The starting design is an antibody Fv directed at the bromodomain of human CREB-binding protein, a module that recognizes acetylated lysine. The Fv has no well-defined position on this target, so its contacts cannot be assigned. All structures and outcomes here are computed predictions, and experiments might show something different.

Target sequence: FKPEELRQALMPTLEALYRQDPESLPFRQPVDPQLLGIPDYFDIVKNPMDLSTIKRKLDTGQYQEPWQYVDDVWLMFNNAWLYNRKTSRVYKFCSKLAEVFEQEIDPV

Starting design: VH: QVQLVQSGAEVKKPGASVKVSCKAFGYTSTRSDNHWVRQAPGQGLEWVGWISLYYGTTRYAQKFQGRVTMTRDTSISTAYMELSRLRSDDTAVYYCARMVYIPPGKLKFYWGQGTMVTVSS VL: DIQMTQSPSSVSASVGDRVTIACQASQSVHFFLNWYQQRPGKAPQLLIYKADDLESGVPSRFSGSGSGTDFTLTINSLQPEDFATYYCQQGVKGPYTFGGGTKLEIK

Structure prediction before any mutation:
């Protein structure tokens, strides 16, 4: 797979996540535990991931195969489901994004 | 439906090494972590360590540092734990476990069947 | 390392009884506390994760509560299949330590 072919095929699925408002807002940048007042975050989440990091990797050709992109998106979701309680806004927003992603990735 | 299948029982002498495998059947994300937990006969559960299936990064309990190595081969959905310089008190059942969240945020937790490792002279 | 202390180490009870098992962490684990059931000769099975969330297929007679350092597993109306050993485990900081276990025996 060529990087630009992957970008052209996969970027629409990432943009679909970005368009979700308010659900994508907590995911648009790396989690900053100091700013958010959650100092235990990196003790629990070992491999952080977010939409901006995924976008940068896609834009700079860091994915060789489509499954690597899909795995990073699921890593972002799994981190949120892991860290947050099921009653929290971030957890519920994660579940909405996962639903959107499943719909968008199937035809690709 | 995910199933974890571990390699068979091993009998080893003190000073030897053992390598236990844990193969996943069915769908599993490479984003899950593979945990290794052991249980000596008649004893409780003891966490040995963890490997990120995606990054290959590891974390080991301090008492195993320098003796345990965890690896994985994502192409065959298999994780490995190798324990060296075996002692009689390493005799235990060794379990692998994987934890994954699936939509809509449900936790799934899978255990292997366990691998008995017996260390005796 | 975070030490996990379970009490009691064993309990005898009859079918239909209500049983509580305590787990105490040496420092806060917030809500990252799992409960496992292990029947003799079997691998452990997850019952409860993040203090109070039941794993899929776990009967509603099981419940978890607590946060920070003090946690409780409650089994309402014990059934014959519930006689097993129960473990808590913290999931906040490696090593992800287990409690010493509580053996639930038929009276």
């Amino acid at each position: 797979f060529k990087p630009e072919e992957l970008r052209q095929a996969l970027m629409p699925t990432l943009e679909a996540l970005y368009r979700q408002d308010p659900e994508s807002l907590p995911f648009r940048q790396p989690v900053d535990p100091q700013l958010l007042g959650i100092p235990d975050y990196f003790d629990i989440v070992k491999n952080p991931m977010d939409l901006s990091t995924i976008k940068r990797k896609l834009d700079t050709g860091q994915y060789q195969e489509p499954w690597q992109y899909v795995d990073d998106v699921w890593l972002m979701f799994n981190n949120a489901w892991l860290y947050n309680r099921k009653t929290s806004r971030v957890y519920k927003f994660c579940s909405k994004l996962a639903e959107v992603f499943e719909q968008e990735i199937d035809p690709v | 439906q995910v199933q974890l299948v571990q390699s068979g029982a091993e009998v080893k002498k003190p000073g030897a090494s053992v390598k236990v495998s844990c193969k996943a059947f069915g769908y599993t994300s490479t984003r899950s972590d593979n945990h290794w937990v052991r249980q000596a006969p008649g004893q409780g559960l003891e966490w040995v360590g963890w490997i990120s299936l995606y990054y290959g990064t590891t974390r080991y309990a301090q008492k195993f540092q320098g003796r345990v190595t965890m690896t994985r081969d994502t192409s065959i959905s298999t994780a490995y734990m190798e324990l060296s310089r075996l002692r009689s008190d390493d005799t235990a059942v060794y379990y692998c476990a994987r934890m994954v969240y699936i939509p809509p945020g449900k936790l799934k937790f899978y255990w292997g069947q366990g691998t008995m490792v017996t260390v005796s002279s | 390392d975070i030490q996990m202390t379970q009490s009691p180490s064993s309990v005898s009870a009859s079918v239909g009884d209500r049983v509580t098992i305590a787990c105490q962490a040496s420092q806060s684990v917030h809500f990252f506390l799992n409960w496992y059931q292990q029947r003799p000769g079997k691998a452990p099975q997850l019952l409860i994760y993040k203090a109070d969330d039941l794993e899929s297929g776990v009967p509603s007679r099981f419940s978890g509560s607590g946060s920070g350092t003090d946690f409780t597993l409650t089994i309402n109306s014990l059934q014959p299949e519930d006689f097993a050993t129960y473990y808590c485990q913290q999931g906040v900081k490696g090593p992800y330590t287990f409690g010493g276990g509580t053996k639930l025996e038929i009276k």

Residues are numbered sequentially along each chain, without an antibody numbering scheme, and binder residues are marked VH or VL. Each mutant is made from, and compared with, the best design so far, called the parent sequence.

## Mutant 1: CDR-H3 and CDR-L2

In the presence of VH P104Y, VL K50S and VL D53W, predicted binding to the target appears diminished. The substitutions remove two charges from CDR-L2 and add bulky aromatic rings to two loops. Neither design can be placed reliably, so contacts cannot explain the loss. The parent sequence stays.

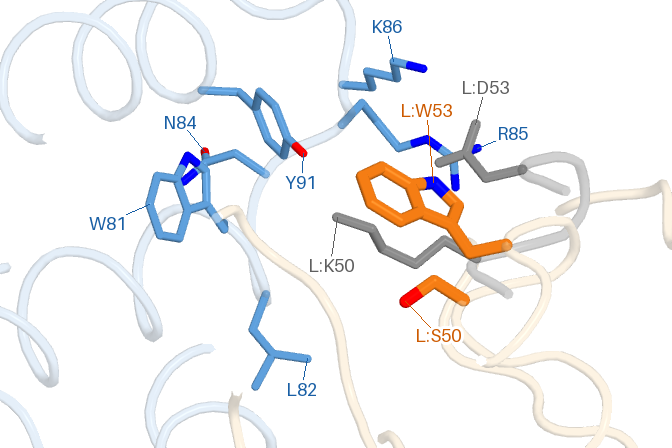
VL K50S and VL D53W are shown near target W81, L82, N84, R85 and K86, with old side chains gray, new ones orange and target residues blue. The close-ups each come from a single predicted structure, whose polar contacts are dashed; the text counts only contacts that most of the models share.

## Mutant 2: a valine and two glutamines

Swap in VH W50V, VH P103Q and VL D53Q, and the Fv ends up a weaker binder in the prediction. It gives up a large ring, a backbone-restraining proline and a negative charge. Its position remains uncertain, leaving the cause unknown, and none of the substitutions is kept.

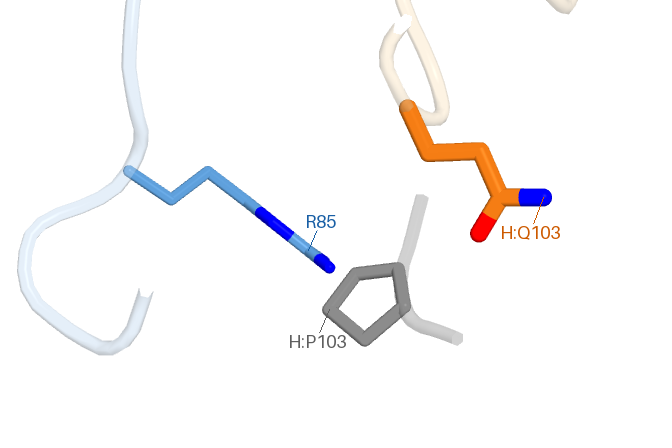
VH P103Q is shown near target R85, with the old binder superimposed on the new pose.

## Mutant 3: CDR-H1 and CDR-H3

After VH S29F and VH P104R, computed binding of the target improves slightly. The Fv now adopts a recognizable pose, although VH F29 makes no persistent contact and VH R104 only grazes target W81. Replacing proline may let CDR-H3 take a more suitable shape, but such sparse contacts say little about the gain. Both substitutions enter the parent sequence.

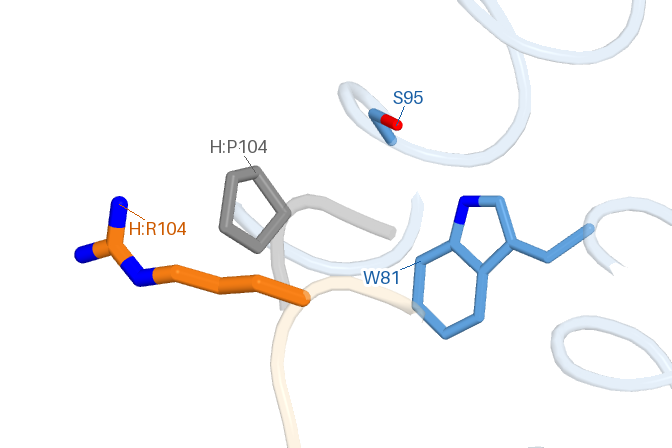
VH P104R is shown with target W81 and S95.

## Mutant 4: CDR-H2, CDR-L2 and CDR-L3

Together, VH Y55E, VL K50N and VL V92L likely disfavor complex formation, according to the prediction. In the parent sequence, VH Y55 rests against target N47 and VL V92 against target I44, while VL K50 hydrogen-bonds to the backbone of target W81, L82 and N84.

Lysine suits such a site, because its long chain can deliver a positive group to the carbonyls exposed at a helix end. The shorter, neutral asparagine may fail to do so. However, the mutant has no dependable pose and any of the substitutions could contribute. All are dropped.

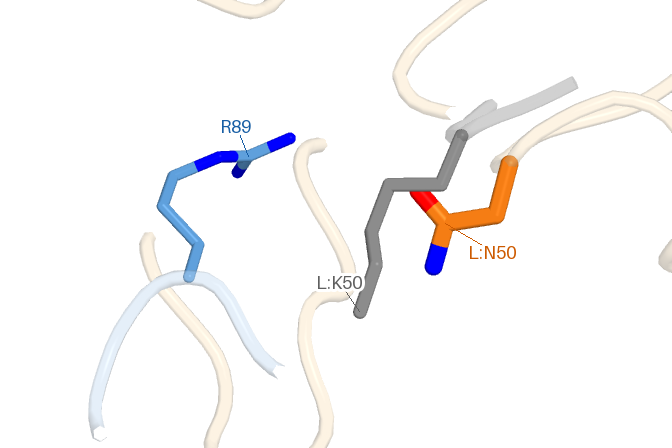
VL K50N is shown near target R89, with the old binder superimposed on the new pose.

## Mutant 5: CDR-H3, CDR-L1 and CDR-L3

The binder with VH Y101F, VL F32M and VL K93R roughly matches the parent sequence in predicted binding. Beforehand, VH Y101 lies against target N78 and L82, VL F32 meets target I44 and Y83, and VL K93 has no regular partner. Each substitution preserves broad chemical character, which may explain the similar result, although the pose becomes uncertain. The parent sequence is unchanged.

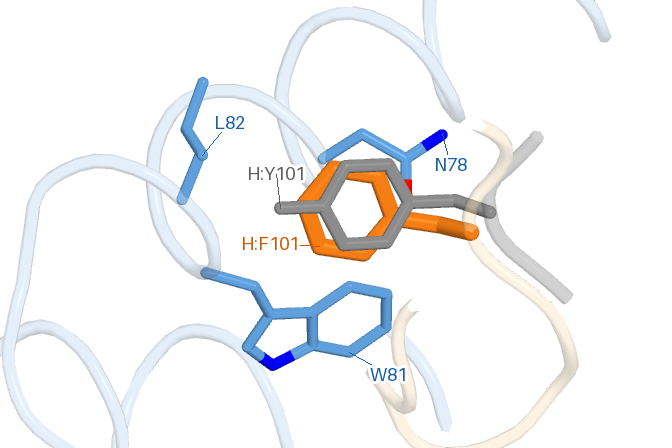
VH Y101F is shown with target N78, W81 and L82.

## Mutant 6: all three VH loops

In the presence of VH R31Y, VH S52N and VH L107R, modelled binding appears enhanced. The old VH R31 forms a salt bridge with target D72 and leans on target D71 and L75. Tyrosine trades that bridge for a hydrogen bond to target D72 and packs against target N47, D72 and L75. A ring with a polar tip plausibly suits this mixed patch.

VH N52 hydrogen-bonds to target N47 and the backbone of target K46, where the shorter serine has no lasting contact. VH position 107 stays disengaged. The pose also shifts: VH D33 gains a salt bridge to target K46 and VH R104 one to target D106, while VH Y55, VH Y101 and VL V92 lose packing on target N47, L82 and I44, respectively. No single substitution can take the credit, and all three are carried forward.

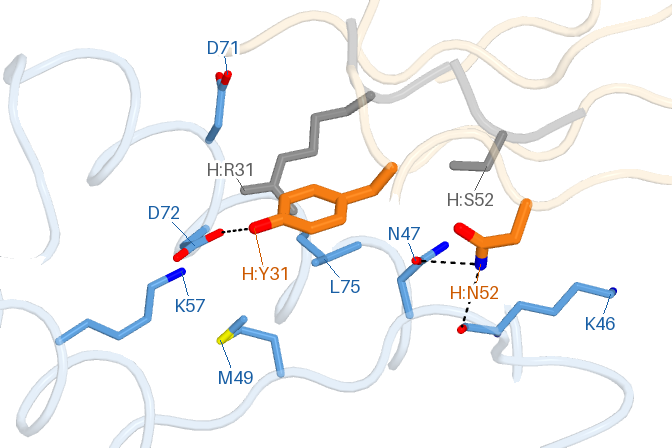
VH R31Y and VH S52N are shown with target K46, N47, D71, D72 and L75.

## Mutant 7: charges in place of rings

Swap in VH F29K and VH W50E, and the Fv is expected to bind much like the parent sequence. VH F29, by now resting on target D71 and L75, becomes a lysine that lies against target W67 and forms a salt bridge with target D71. VH E50 likewise replaces tryptophan packing on target K46 with a salt bridge.

VL K93 also pairs with target D43, but VH R59 comes close to the like charge of target K46, and VH N52 loses its backbone hydrogen bond. Gains and losses seem to cancel, and neither substitution is kept.

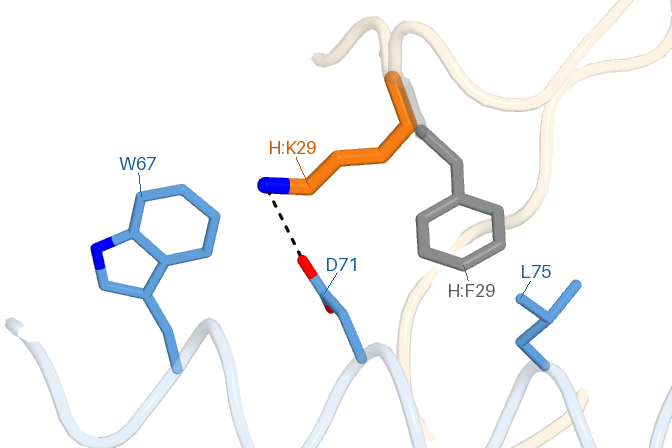
VH F29K is shown with target W67, D71 and L75.

## Mutant 8: small polar side chains

After VH Y101S and VL F31N, predicted binding deteriorates. In the parent sequence, VH Y101 packs against target N78 and VL F31 against target R85. Aromatic rings offer broad surfaces even to polar partners, and the smaller replacements probably cannot supply that coverage. The mutant has no settled position and is set aside.

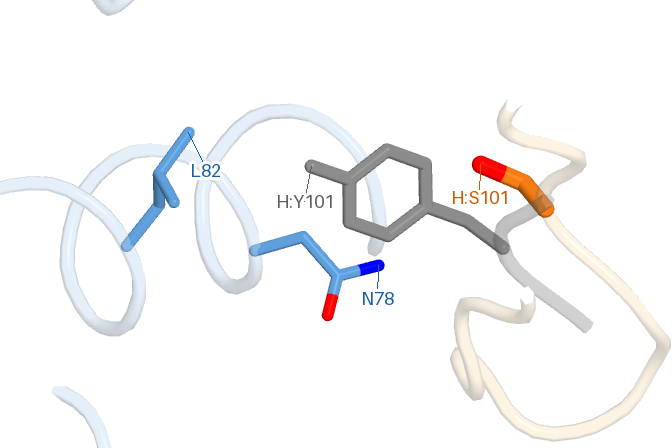
VH Y101S is shown with target N78 and L82.

## Mutant 9: a histidine and a relocated proline

The combination of VH Y31H, VH P103G and VH R104P is predicted to disfavor complex formation. VH H31 retains the hydrogen bond to target D72 and contact with target N47 and L75, but its smaller ring no longer packs against that aspartate. VH G103 loses proline's faint contact with target D71, and VH P104 lies on target W74 in place of arginine's salt bridge to target D106. New contacts elsewhere, including VH F29 with target W67, apparently do not compensate. The parent sequence stands.

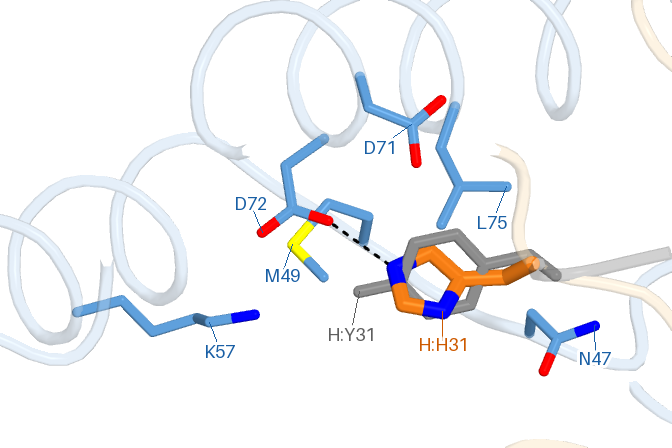
VH Y31H is shown with target N47, D72 and L75.

## Mutant 10: CDR-H1, CDR-H3 and CDR-L1

The binder with VH Y31H, VH R104P and VL F32M underperforms the parent sequence by a wide predicted margin. It alters the residues that meet target D72 and D106, removes the ring lying against target I44 and Y83, and can no longer be placed reliably. Both mutants with VL F32M lack a clear pose, suggesting that the rigid ring helps seat the Fv, though neither isolates the change. Nothing is carried forward.

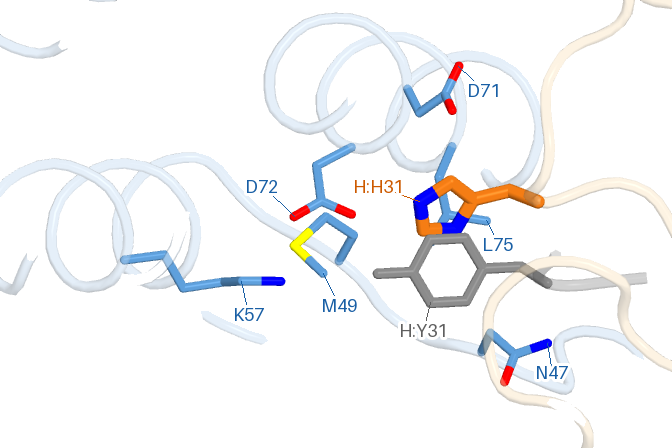
VH Y31H is shown among target N47, M49, D71, D72 and L75.

## Mutant 11: a serine and two prolines

In the presence of VH F29S, VH D33P and VH R104P, computed binding appears greatly diminished. The substitutions remove the ring resting on target D71 and L75, along with the charges that pair with target K46 and D106. Prolines may also distort the loops, but without a trustworthy pose these causes cannot be separated. The parent sequence is retained.

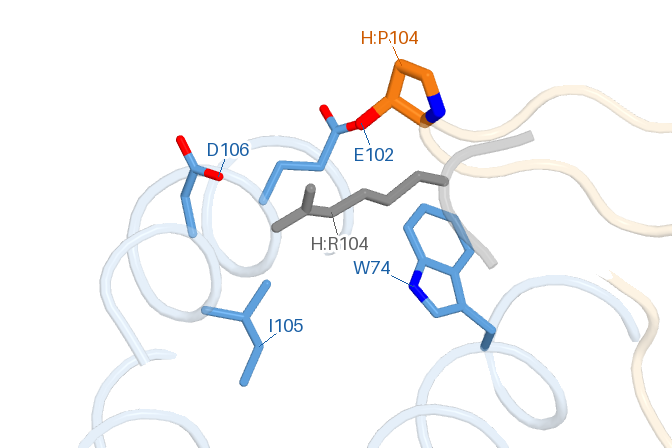
VH R104P is shown with target W74, E102, I105 and D106.

## Mutant 12: three aromatic positions

Swap in VH Y27N, VH Y101F and VL F31L, and predicted binding ends up about level with the parent sequence. VH position 27 has no stable target contact either way. VH F101 keeps the packing on target N78 and adds target L75, while VL L31 still meets target R85, so a nonaromatic hydrophobe may suffice there. VL H30 gains contact with target D40, but VH D33 and VH N52 lose their bonds to target K46. These substitutions are not adopted.

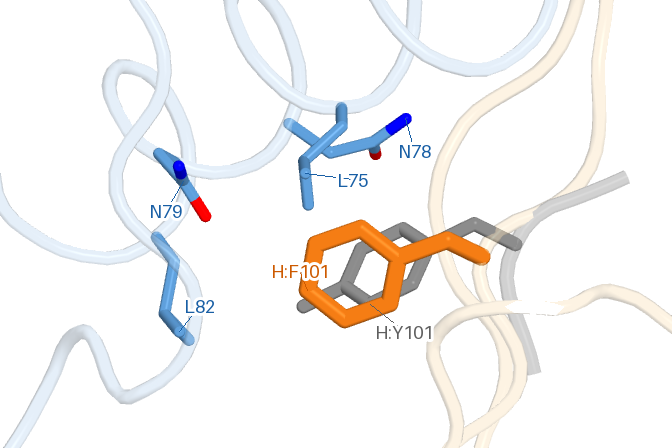
VH Y101F is shown with target L75, N78, N79 and L82.

## Mutant 13: CDR-H2 and CDR-L1

After VH Y54F and VL H30P, modelled binding deteriorates. Direct contacts explain little: VH position 54 brushes target N47 before and after, and VL position 30 exchanges a marginal contact with target D40 for one with target R85.

The cost may be indirect. VH Y31 loses its hydrogen bond to target D72, and salt bridges disappear between VH D33 and target K46 and between VL D52 and target R85, although VH R104 gains one with target E102. Both substitutions are discarded.

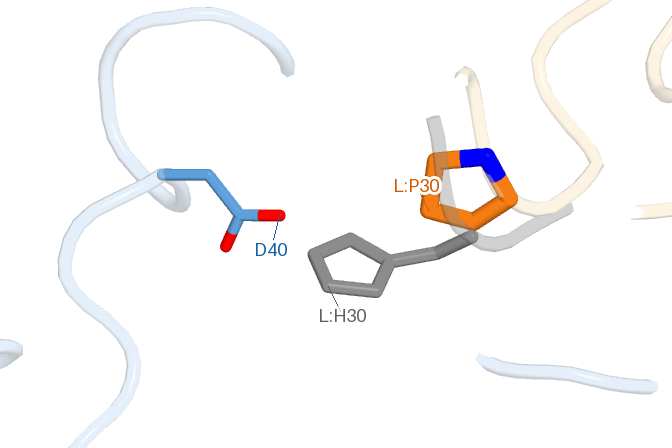
VL H30P is shown with target D40.

## Mutant 14: glycine, arginine and alanine

Together, VH P103G, VL H30R and VL G94A likely favor complex formation, with a large predicted gain. Where VL H30 only skims target D40, arginine forms a salt bridge with it and a hydrogen bond to target Y83. Its long reach and positive, hydrogen-donating tip suit this pairing of acid and phenol.

VH G103 gives up a slight contact with target D71, and VL A94 picks up one with target D43. The arginine offers the most visible explanation, but the other changes may alter loop flexibility and contribute too. All three join the parent sequence.

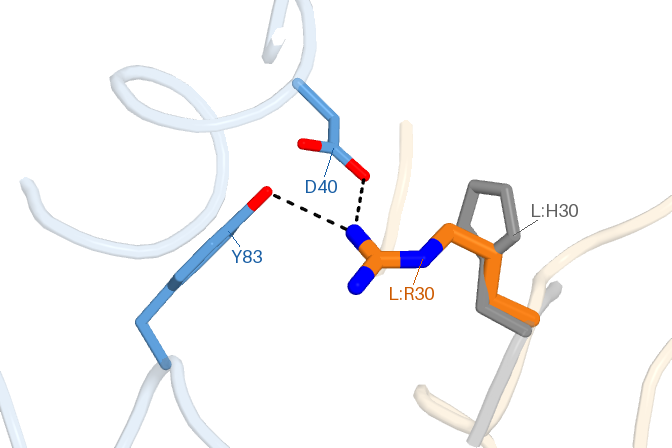
VL H30R is shown with target D40 and Y83.

## Mutant 15: two histidines and a proline

The binder with VH Y31H, VH R104P and VL R30H is predicted to underperform the parent sequence. VH H31 loses both packing and hydrogen bonding with target D72, and VL H30 loses the bonds to target D40 and Y83. VH R104, which now lies on target W74 and pairs with target E102, becomes a proline against target W74 and W81.

Each substitution thus gives up a bond to a target acid. This probably outweighs new backbone hydrogen bonds from VH G103 and VH G105 to target N78. The parent sequence stays.

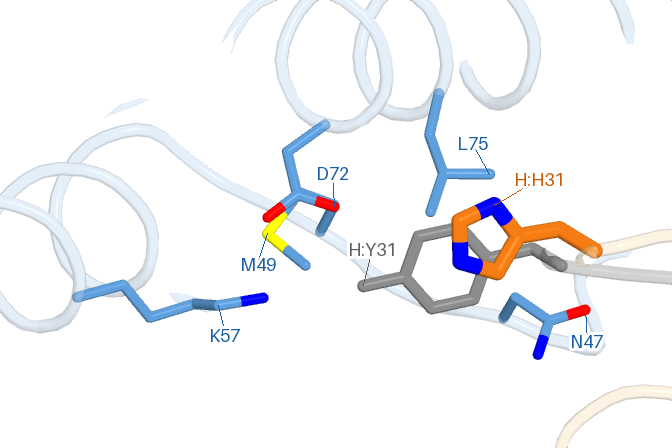
VH Y31H is shown beside target N47, M49, K57, D72 and L75.

## Mutant 16: CDR-H3 and CDR-L3

In the presence of VH Y101F and VL K93R, predicted binding appears slightly enhanced. Without the hydroxyl, VH F101 keeps its contact with target N78 and also meets target L82, a natural partner for a nonpolar ring. The VH G105 backbone gains a hydrogen bond to target N78, while VL position 93 only grazes target D43 with either side chain. The contacts point toward CDR-H3, but neither substitution is tested alone. Both are kept.

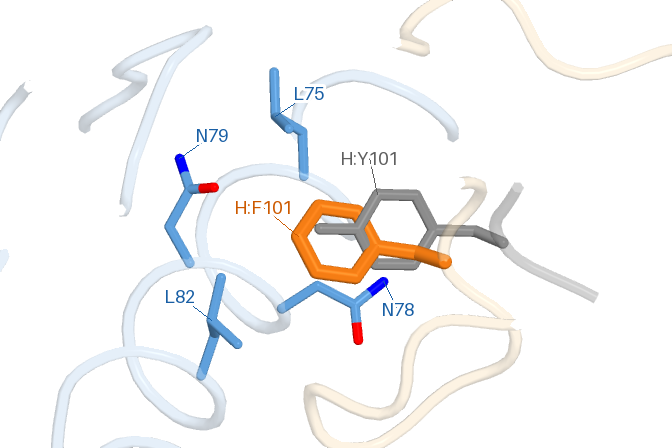
VH Y101F is shown beside target L75, N78, N79 and L82.

## What the predictions favor

Mutant 16 is the best design overall. It is predicted to bind far better than the starting design, with moderate confidence in its modelled interface. It carries S29F, R31Y, S52N, Y101F, P103G, P104R and L107R in VH, and H30R, K93R and G94A in VL.

Final design: VH: QVQLVQSGAEVKKPGASVKVSCKAFGYTFTYSDNHWVRQAPGQGLEWVGWINLYYGTTRYAQKFQGRVTMTRDTSISTAYMELSRLRSDDTAVYYCARMVFIGRGKRKFYWGQGTMVTVSS VL: DIQMTQSPSSVSASVGDRVTIACQASQSVRFFLNWYQQRPGKAPQLLIYKADDLESGVPSRFSGSGSGTDFTLTINSLQPEDFATYYCQQGVRAPYTFGGGTKLEIK

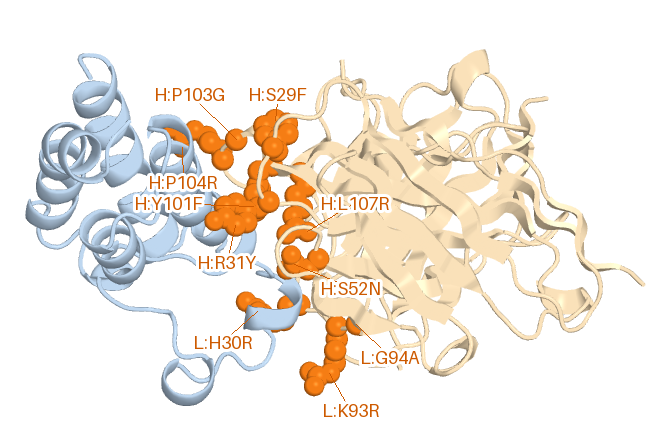
The whole final complex is shown with the target pale blue, the binder pale orange and side chains that differ from the start as orange spheres.

The predictions favor charges that complement the target's own: VL R30 for target D40, VH R59 for target D43, VH D33 for target K46 and VL D53 for target K86. They also favor polar side chains that reach the target backbone, namely VL K50 at target W81, L82 and N84, VH N52 at target K46 and VL Y96 at target D43.

Large side chains supply the packing. The favored design has tyrosine at VH 31 against target N47, D72 and L75, phenylalanine at VH 101 against target N78 and L82, and phenylalanine at VL 32 against target I44 and Y83. A hydrophobe at VL 31 covers target R85, and VH W50 lies along target K46. Arginine is retained at VH 104, although its partner varies and it ends up on target W81.

Because substitutions always come in groups, the warnings apply to combinations. The predictions disfavor sets that put small polar residues at VH 101 and VL 31, shorten VL K50, pair histidine at VH 31 with proline at VH 104, or introduce proline at VH 33 or VL 30. Trading aromatic packing for extra salt bridges brings no clear gain, whereas the largest predicted advance adds well-matched polar contacts while leaving the packing rings in place.